Designing a minibinder for ribosomal protein bL9

The target is large ribosomal subunit protein bL9 from Hamiltonella defensa subsp. Acyrthosiphon pisum.

Target sequence: MEVILLDEIENFGQLGDKVKVKRGFARNFLLPKGKAVLATKKNMAYFDERRSELESKAAKAIEEAKARARAINELASLTIASKAGSEGRLFGSIGTRDIAKSLSDAGIPVMKNEVRLLNGFLRTLGEHEVHFKIYNGVFAQLKVIIISED

Starting binder sequence: HISPERRREAKRLLRKMRRLVRENADVVELGMVFVDLLEAAMGEDEADEVLDGGVSDDKMLRIFERLYKLFFN

Co-folded model of the target and the binder:
């Protein structure tokens, strides 16, 4: 089965590539996710008409992602208050959802799936380095400071 | 039911897929390895039946974990 890629897919192909793929792979992981379309004559003509628009849209998405990453990188720190017990251990934990919400409340819109917690959820007071993948090839990092809430 | 050659290939793909899962690889990349894994583990006809029934991201991971236990236990 031949398909046209509608987006860059890391280690597979670029936007506009016509590729031969296994039917089961395309039907479960490419077509339903909008990552490709069948390489029919009609779809190829449609893609050719829309190529400049799709490329412009992708360039805009990268620029917007870079702007968000820069905003995160330029933020000196993000402070989150949480309840802690003795010796600085949190009663619960701070996860990706909590960090995304706190950043969004601070005016930098971030989704929880863009937050990377390399050592798992945060469970202690103090400084933590948090990483972000905003877009393919667009990364950020931020110091998150967890302080005690009475 | 499975040749020694296909068993070795299935084990190789299971190790590759475990590595990709640990690295938080993109789901499309996982899907590519998963299709090859199904074919090695159960043959093309049976793999096609599974894929034709639809495979969500969650179902893919559950099948992967079951196959991993079967081949390494």
């Amino acid at each position: 089965m031949e398909v046209i890629l509608l987006d860059e897919i890391e280690n597979f192909g670029q936007l506009g590539d016509k590729v031969k793929v296994k039917r089961g792979f395309a039907r479960n992981f490419l077509l339903p996710k909008g990552k490709a379309v069948l390489a029919t004559k009609k779809n190829m003509a449609y893609f050719d008409e829309r190529r400049s628009e799709l490329e412009s849209k992708a360039a805009k998405a990268i620029e917007e992602a870079k702007a968000r990453a820069r905003a995160i990188n330029e933020l000196a720190s993000l402070t989150i208050a949480s309840k802690a017990g003795s010796e600085g251990r949190l009663f619960g934990s701070i996860g990706t959802r909590d960090i995304a919400k706190s950043l969004s409340d601070a005016g930098i819109p971030v989704m929880k799936n863009e937050v990377r917690l390399l050592n798992g959820f945060l469970r202690t007071l103090g400084e933590h380095e948090v990483h972000f993948k905003i877009y393919n090839g667009v990364f950020a990092q931020l110091k998150v400071i967890i302080i005690s809430e009475d | 039911h499975i040749s020694p050659e296909r068993r070795r290939e299935a084990k190789r793909l299971l190790r590759k897929m475990r590595r990709l899962v640990r690295e938080n690889a993109d789901v499309v990349e996982l899907g590519m390895v998963f299709v090859d894994l199904l074919e090695a583990a159960m043959g093309e006809d049976e793999a096609d039946e599974v894929l034709d029934g639809g495979v969500s991201d969650d179902k893919m991971l559950r099948i992967f974990e079951r196959l991993y236990k079967l081949f390494f236990n």

Every structure and binding outcome described here is a computational prediction, and none has been measured.

Would the E39Q mutant outcompete the starting design for the target?

Result: Plausibly not; they are predicted to be evenly matched. In the binder's second helix, E39 forms a salt bridge with target K22. Glutamine replaces it with a hydrogen bond, so the charge seems dispensable. The starting design stays.

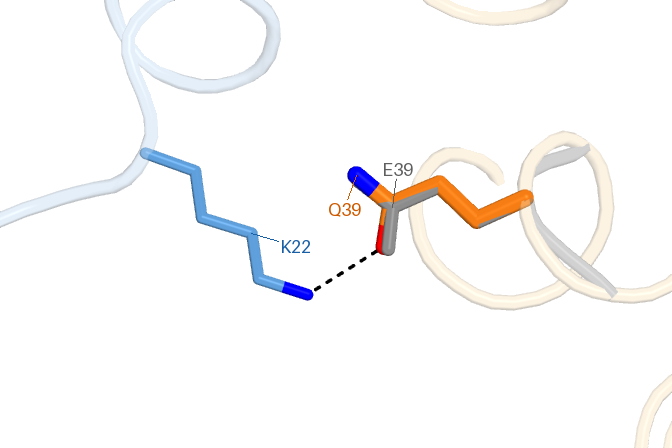
E39Q beside target K22, with the old side chain gray, the new one orange and the target blue. These views use one predicted model apiece and draw its polar contacts as dashes; the text counts only contacts that most of the models share.

Is V28F+D57Y better, worse or the same as the starting design?

Result: Worse, by prediction. Binder V28, in the second helix, rests against target I9, F25 and K35. Phenylalanine keeps K35 but trades the others for F29 and K33. In the binder's fourth helix, D57Y gives up a salt bridge to target K33, and binder V27 and F34 also lose their contacts. Either the bulky ring or the missing charge could be responsible.

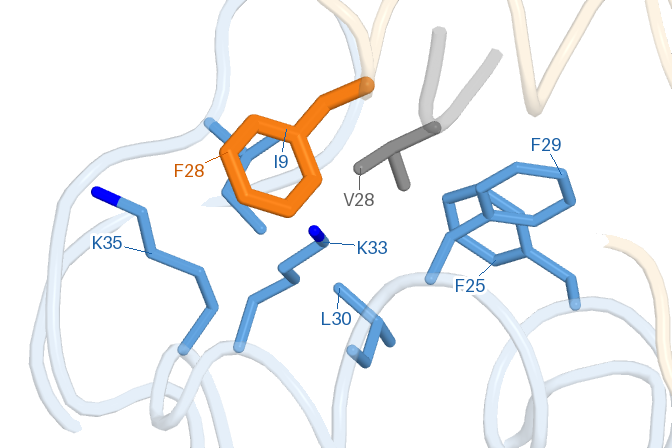
V28F among target I9, F25, F29, L30, K33 and K35.

Which word fits the binding of V28I+E29D: stronger or weaker?

Result: Stronger, as modelled. Isoleucine keeps valine's contacts and also reaches target F29, plausibly filling this hydrophobic patch better. Neighboring binder position 29 makes no lasting contact before or after. Further contacts appear, from binder R22 to target N119, binder E23 to the backbone of target L117, and binder D26 to target R116. Neither substitution can take sole credit, and both are carried forward in the best design so far.

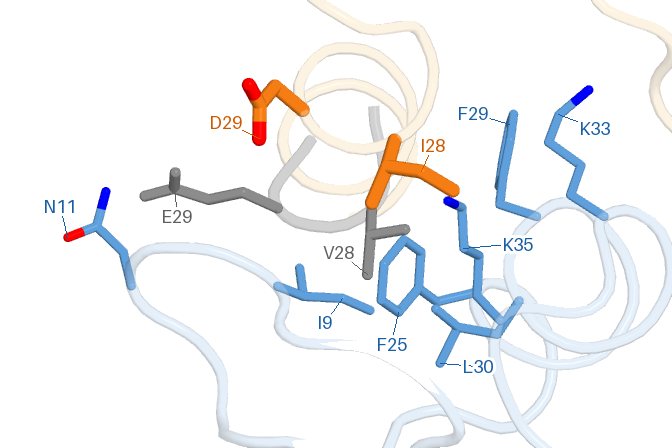
V28I+E29D with target I9, N11, F25, F29, L30, K33 and K35.

V27I+M32R would impair recognition of the target. True?

Result: Not true; predicted recognition stays steady. Both positions lie in the binder's second helix. Isoleucine leans on target K33 as valine does, while arginine's long stem appears to stand in for methionine against target F12 and F25. Neither is kept.

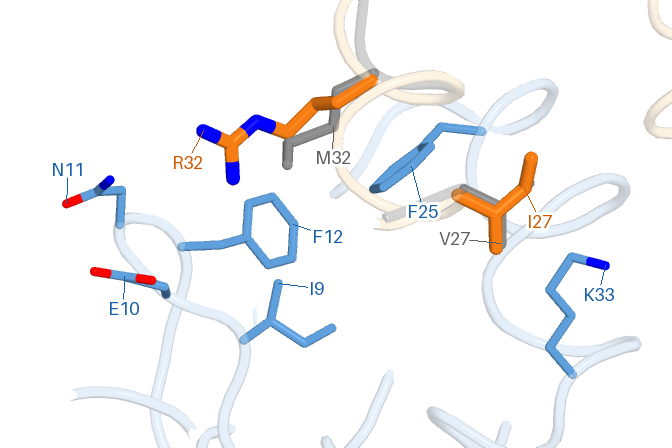
V27I+M32R near target I9, E10, N11, F12, F25 and K33.

Does R22E+I28N damage binding?

Result: It does; predicted binding suffers greatly. In the binder's first helix, R22 touches target N119 and G120, whereas glutamate pairs with target R123. Asparagine at binder position 28 retains only target I9, losing F25, F29 and K35, and binder D26 ends up near the like charge of target E10. A polar group in the hydrophobic patch is a likely cost, though R22E may contribute.

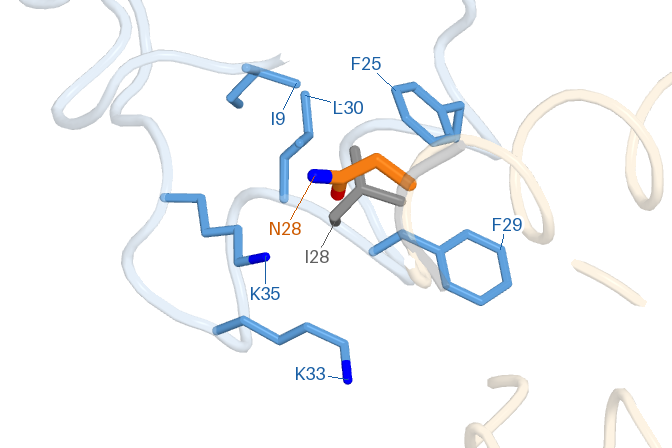
I28N with target I9, F25, F29, L30, K33 and K35.

Would N24Q outcompete the best design so far?

Result: No, it is predicted to lose. N24, in the loop after the binder's first helix, touches target T96 and hydrogen-bonds to the backbone of target K112 and V115. Glutamine keeps only a backbone-mediated bond with target R116, and the nearby contacts of binder R22, E23 and D26 are lost. One extra methylene apparently puts the amide out of register.

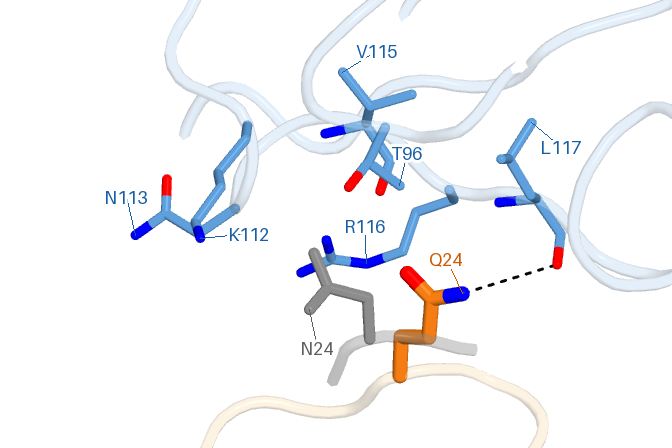
N24Q beside target T96, K112, N113, V115, R116 and L117.

Is G31D+L51R better, worse or the same for binding?

Result: Far worse, with no reliable bound arrangement predicted. Binder G31, in the second helix, just grazes target F25 and F29. Binder L51, in the third, lies against target G24 and has a backbone hydrogen bond with target N28. Aspartate may crowd the aromatic rings, or arginine may be repelled by this basic stretch of the target, but the causes cannot be separated.

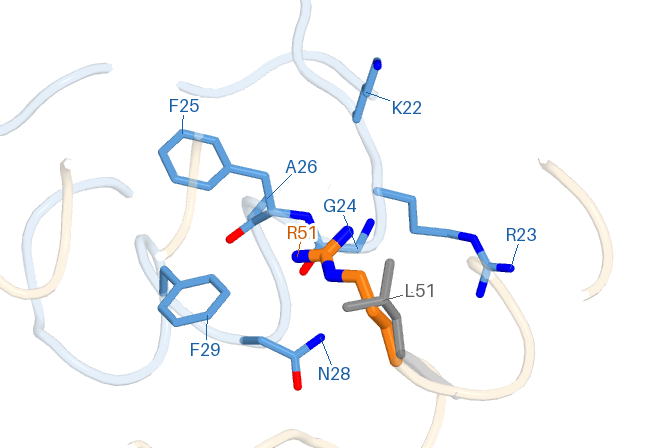
L51R laid onto the earlier design's pose, near target K22, R23, G24, F25, A26, N28 and F29.

Does R22Y+M60E bind more strongly or more weakly?

Result: Much more weakly, by prediction. Tyrosine keeps arginine's contacts with target N119 and G120 and adds a hydrogen bond to the N119 backbone. In the binder's fourth helix, glutamate meets target F29 as M60 does. Binder V35, D52 and V55 gain contacts, while binder E23 loses its backbone bond. The contacts alone do not explain so large a drop, although a charge against an aromatic face could be costly.

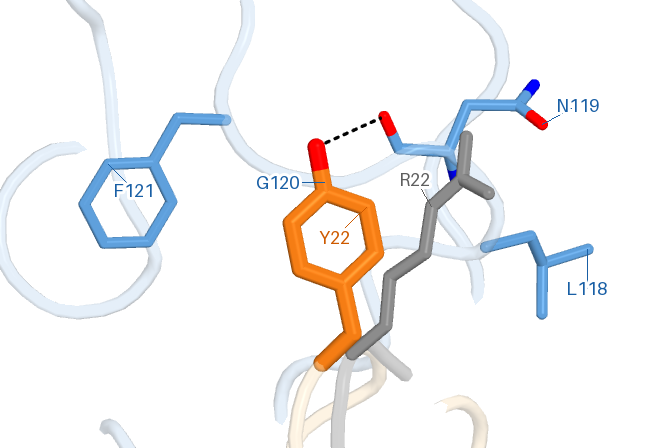
R22Y with target L118, N119, G120 and F121.

R22N+G31M would impair recognition. True?

Result: True; predicted recognition is severely impaired, and the binder's placement becomes uncertain. Asparagine shortens the side chain that reaches target N119 and G120, and methionine adds bulk beside target F25 and F29. Both mutants that replace binder G31 fare badly, suggesting little room there, but each carries another substitution.

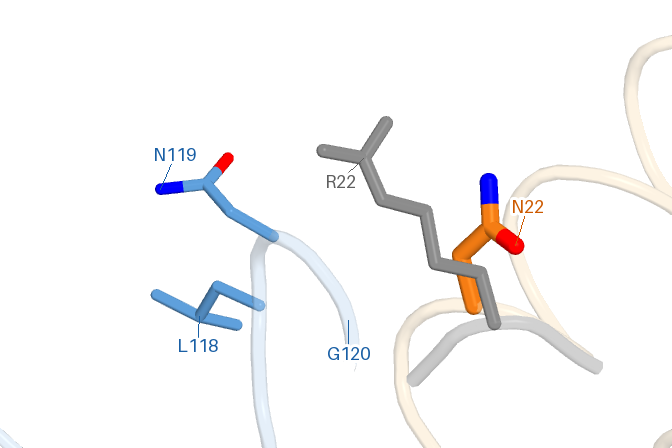
R22N near target L118, N119 and G120.

Does M32R on its own damage binding?

Result: It doesn't; modelled binding is stable. Arginine preserves methionine's contacts with target F12 and F25 and adds hydrogen bonds to the backbone of target E10 and N11. These bring no evident gain, so methionine stays.

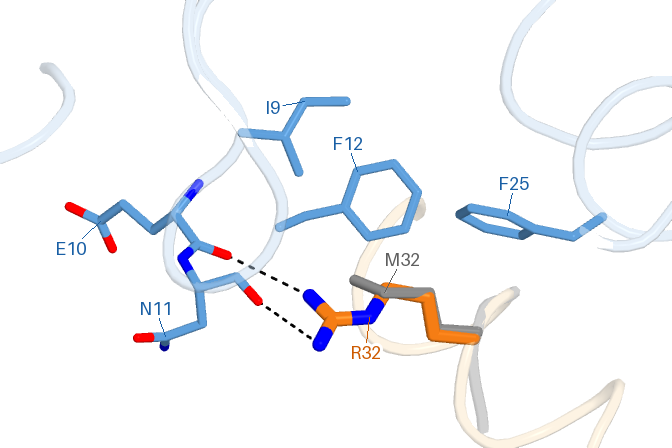
M32R with target I9, E10, N11, F12 and F25.

Would D36N outcompete the best design so far?

Result: Plausibly not; the prediction is a tie. In the binder's second helix, D36 exchanges its salt bridge with target K22 for a hydrogen bond. As with E39Q, a neutral polar partner seems enough, perhaps because the other acid remains. Aspartate is retained.

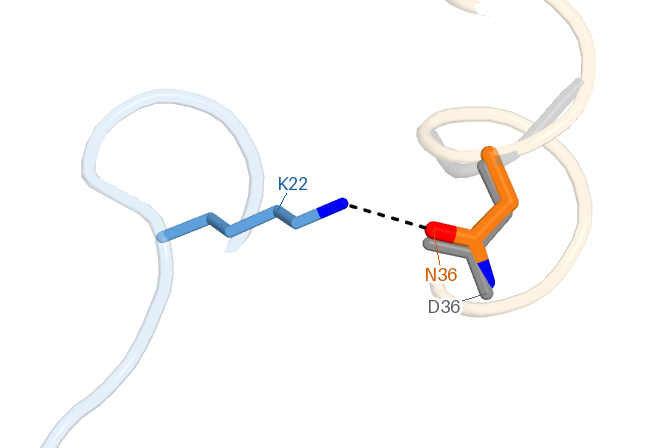
D36N beside target K22.

Is F34L+D52F better, worse or the same for binding?

Result: Far worse, as computed. Binder F34, in the second helix, sits against target F29, which leucine hardly reaches. Binder D52, in the third, forms salt bridges with target R23 and R27, whereas phenylalanine only brushes target R27 and N28. Binder L51 and E23 lose contacts too, and new ones from binder V35, D48 and V55 do not compensate. Losing either the aromatic contact or the charge pairing could account for this.

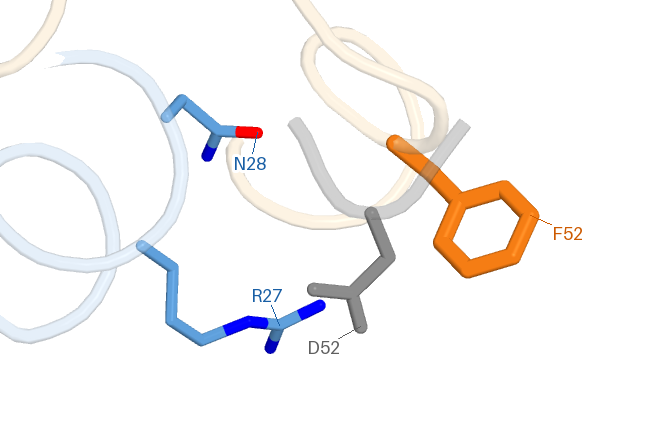
D52F near target R27 and N28.

Is binding stronger or weaker with V27I alone?

Result: Neither; it is predicted to be about equal. Both side chains rest against target K33, so the extra carbon seems to add nothing. Valine stays.

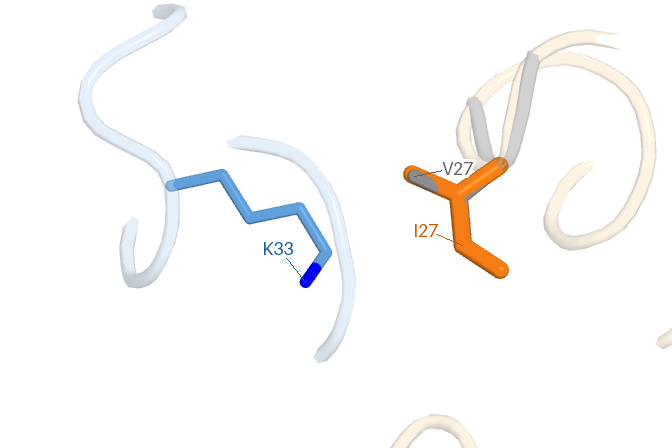
V27I beside target K33.

G54D would impair recognition. True?

Result: Not true; predicted recognition holds steady. G54, in the loop after the binder's third helix, makes glancing contact with target N28. Aspartate forms a salt bridge with target R27, and binder D52 and V55 gain contacts. The acid suits this basic surface but brings no clear benefit, and it is not kept.

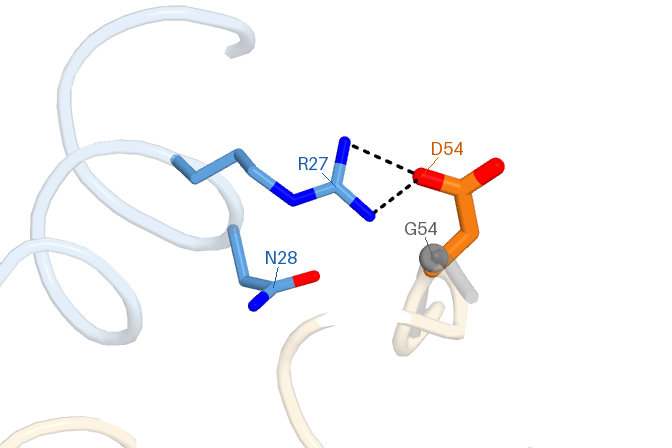
G54D with target R27 and N28.

Does A25W damage binding?

Result: It does; predicted binding suffers. At this binder loop position, tryptophan only skims target R116, just as alanine does. Meanwhile, binder D26 loses its salt bridges with target R116 and K133, suggesting that the large ring unsettles the loop.

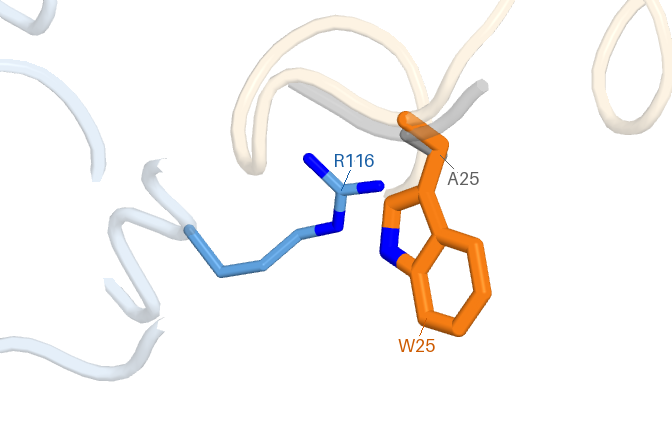
A25W beside target R116.

Would E23Q outcompete the best design so far?

Result: Yes, it is predicted to. At this position in the binder's first helix, glutamine keeps the backbone-to-backbone hydrogen bond with target L117, and its close contact shifts from target L118 to L117. Binder R22 lets go of target N119. A neutral amide may sit more comfortably beside leucines than a charge does. E23Q joins the best design so far.

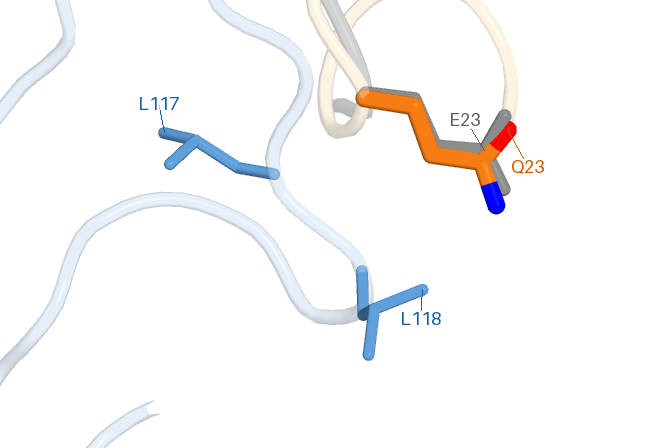
E23Q with target L117 and L118.

Is F34M+V55T better, worse or the same for binding?

Result: Far worse, by prediction. Methionine fails to hold the contact that binder F34 makes with target F29. In the loop before the binder's fourth helix, threonine keeps V55's backbone hydrogen bond with target N28. Binder V35 picks up target K22, but binder D57 loses its salt bridge to target K33. Together with the F34L mutant, this hints that the ring matters, though neither isolates it.

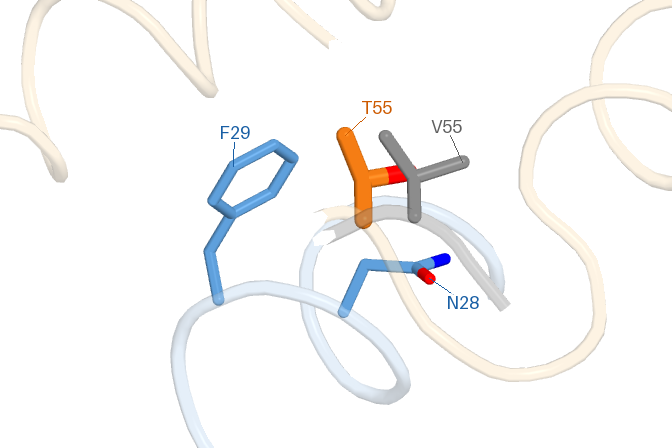
V55T near target N28 and F29.

With Q23 now in the binder, does M32R make binding stronger or weaker?

Result: Neither; it is again predicted to be about equal. Arginine still lies against target F12 and F25, and hydrogen-bonds to the backbone of target N11. Either long side chain seems to serve, and methionine stays.

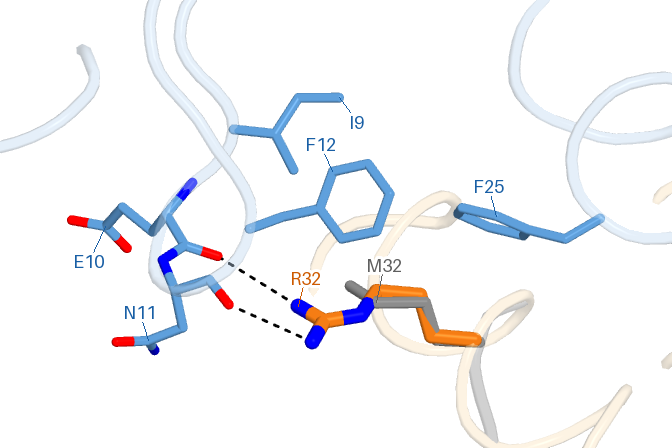
M32R among target I9, E10, N11, F12 and F25.

The best design overall carries E23Q+V28I+E29D. It is predicted to bind far better than the starting design, with a confidently modelled interface.

Final binder sequence: HISPERRREAKRLLRKMRRLVRQNADVIDLGMVFVDLLEAAMGEDEADEVLDGGVSDDKMLRIFERLYKLFFN

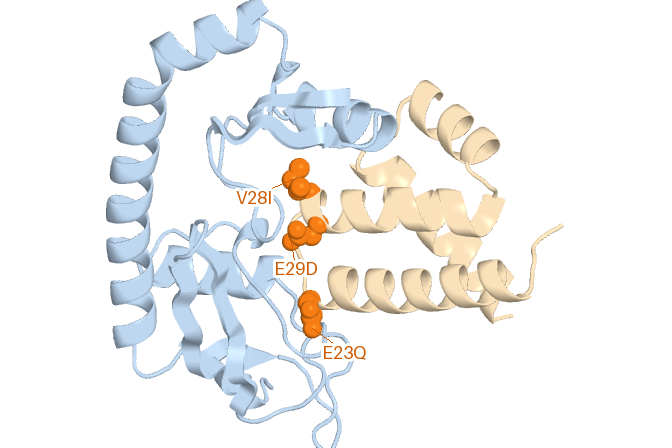
The final complex, with the target pale blue, the binder pale orange and the side chains that differ from the start as orange spheres.

The predictions favor a binder that covers the target's hydrophobic patch of I9, F12, F25, F29 and L30. On the binder, that means isoleucine at 28, phenylalanine at 34, glycine at 31 and nonpolar support from V35 and M60, with L51 against target G24. Much of this evidence comes from paired substitutions, so individual roles remain inferred. Binder position 32 accepts methionine or arginine, and 27 accepts valine or isoleucine.

Around the patch, the predictions favor keeping binder D52 opposite target R23 and binder D57 opposite target K33. Binder D36 or E39, both facing target K22, can each become an amide, and an added acid at 54 makes little difference. At the second contact area, around target K112 to L117, they favor neutral glutamine at binder position 23, asparagine at 24 to reach the target backbone, a small residue at 25, and aspartate at 26 for target R116 and K133.

The changes to avoid, by these predictions, are lengthening binder N24, putting bulk at 25 and, less certainly, enlarging G31, removing the ring at 34, stripping the acids from 52 or 57, or placing polar groups at 28, 51 or 60. Replacing binder R22 also calls for caution, since every mutant that does so fares badly, though always alongside another substitution.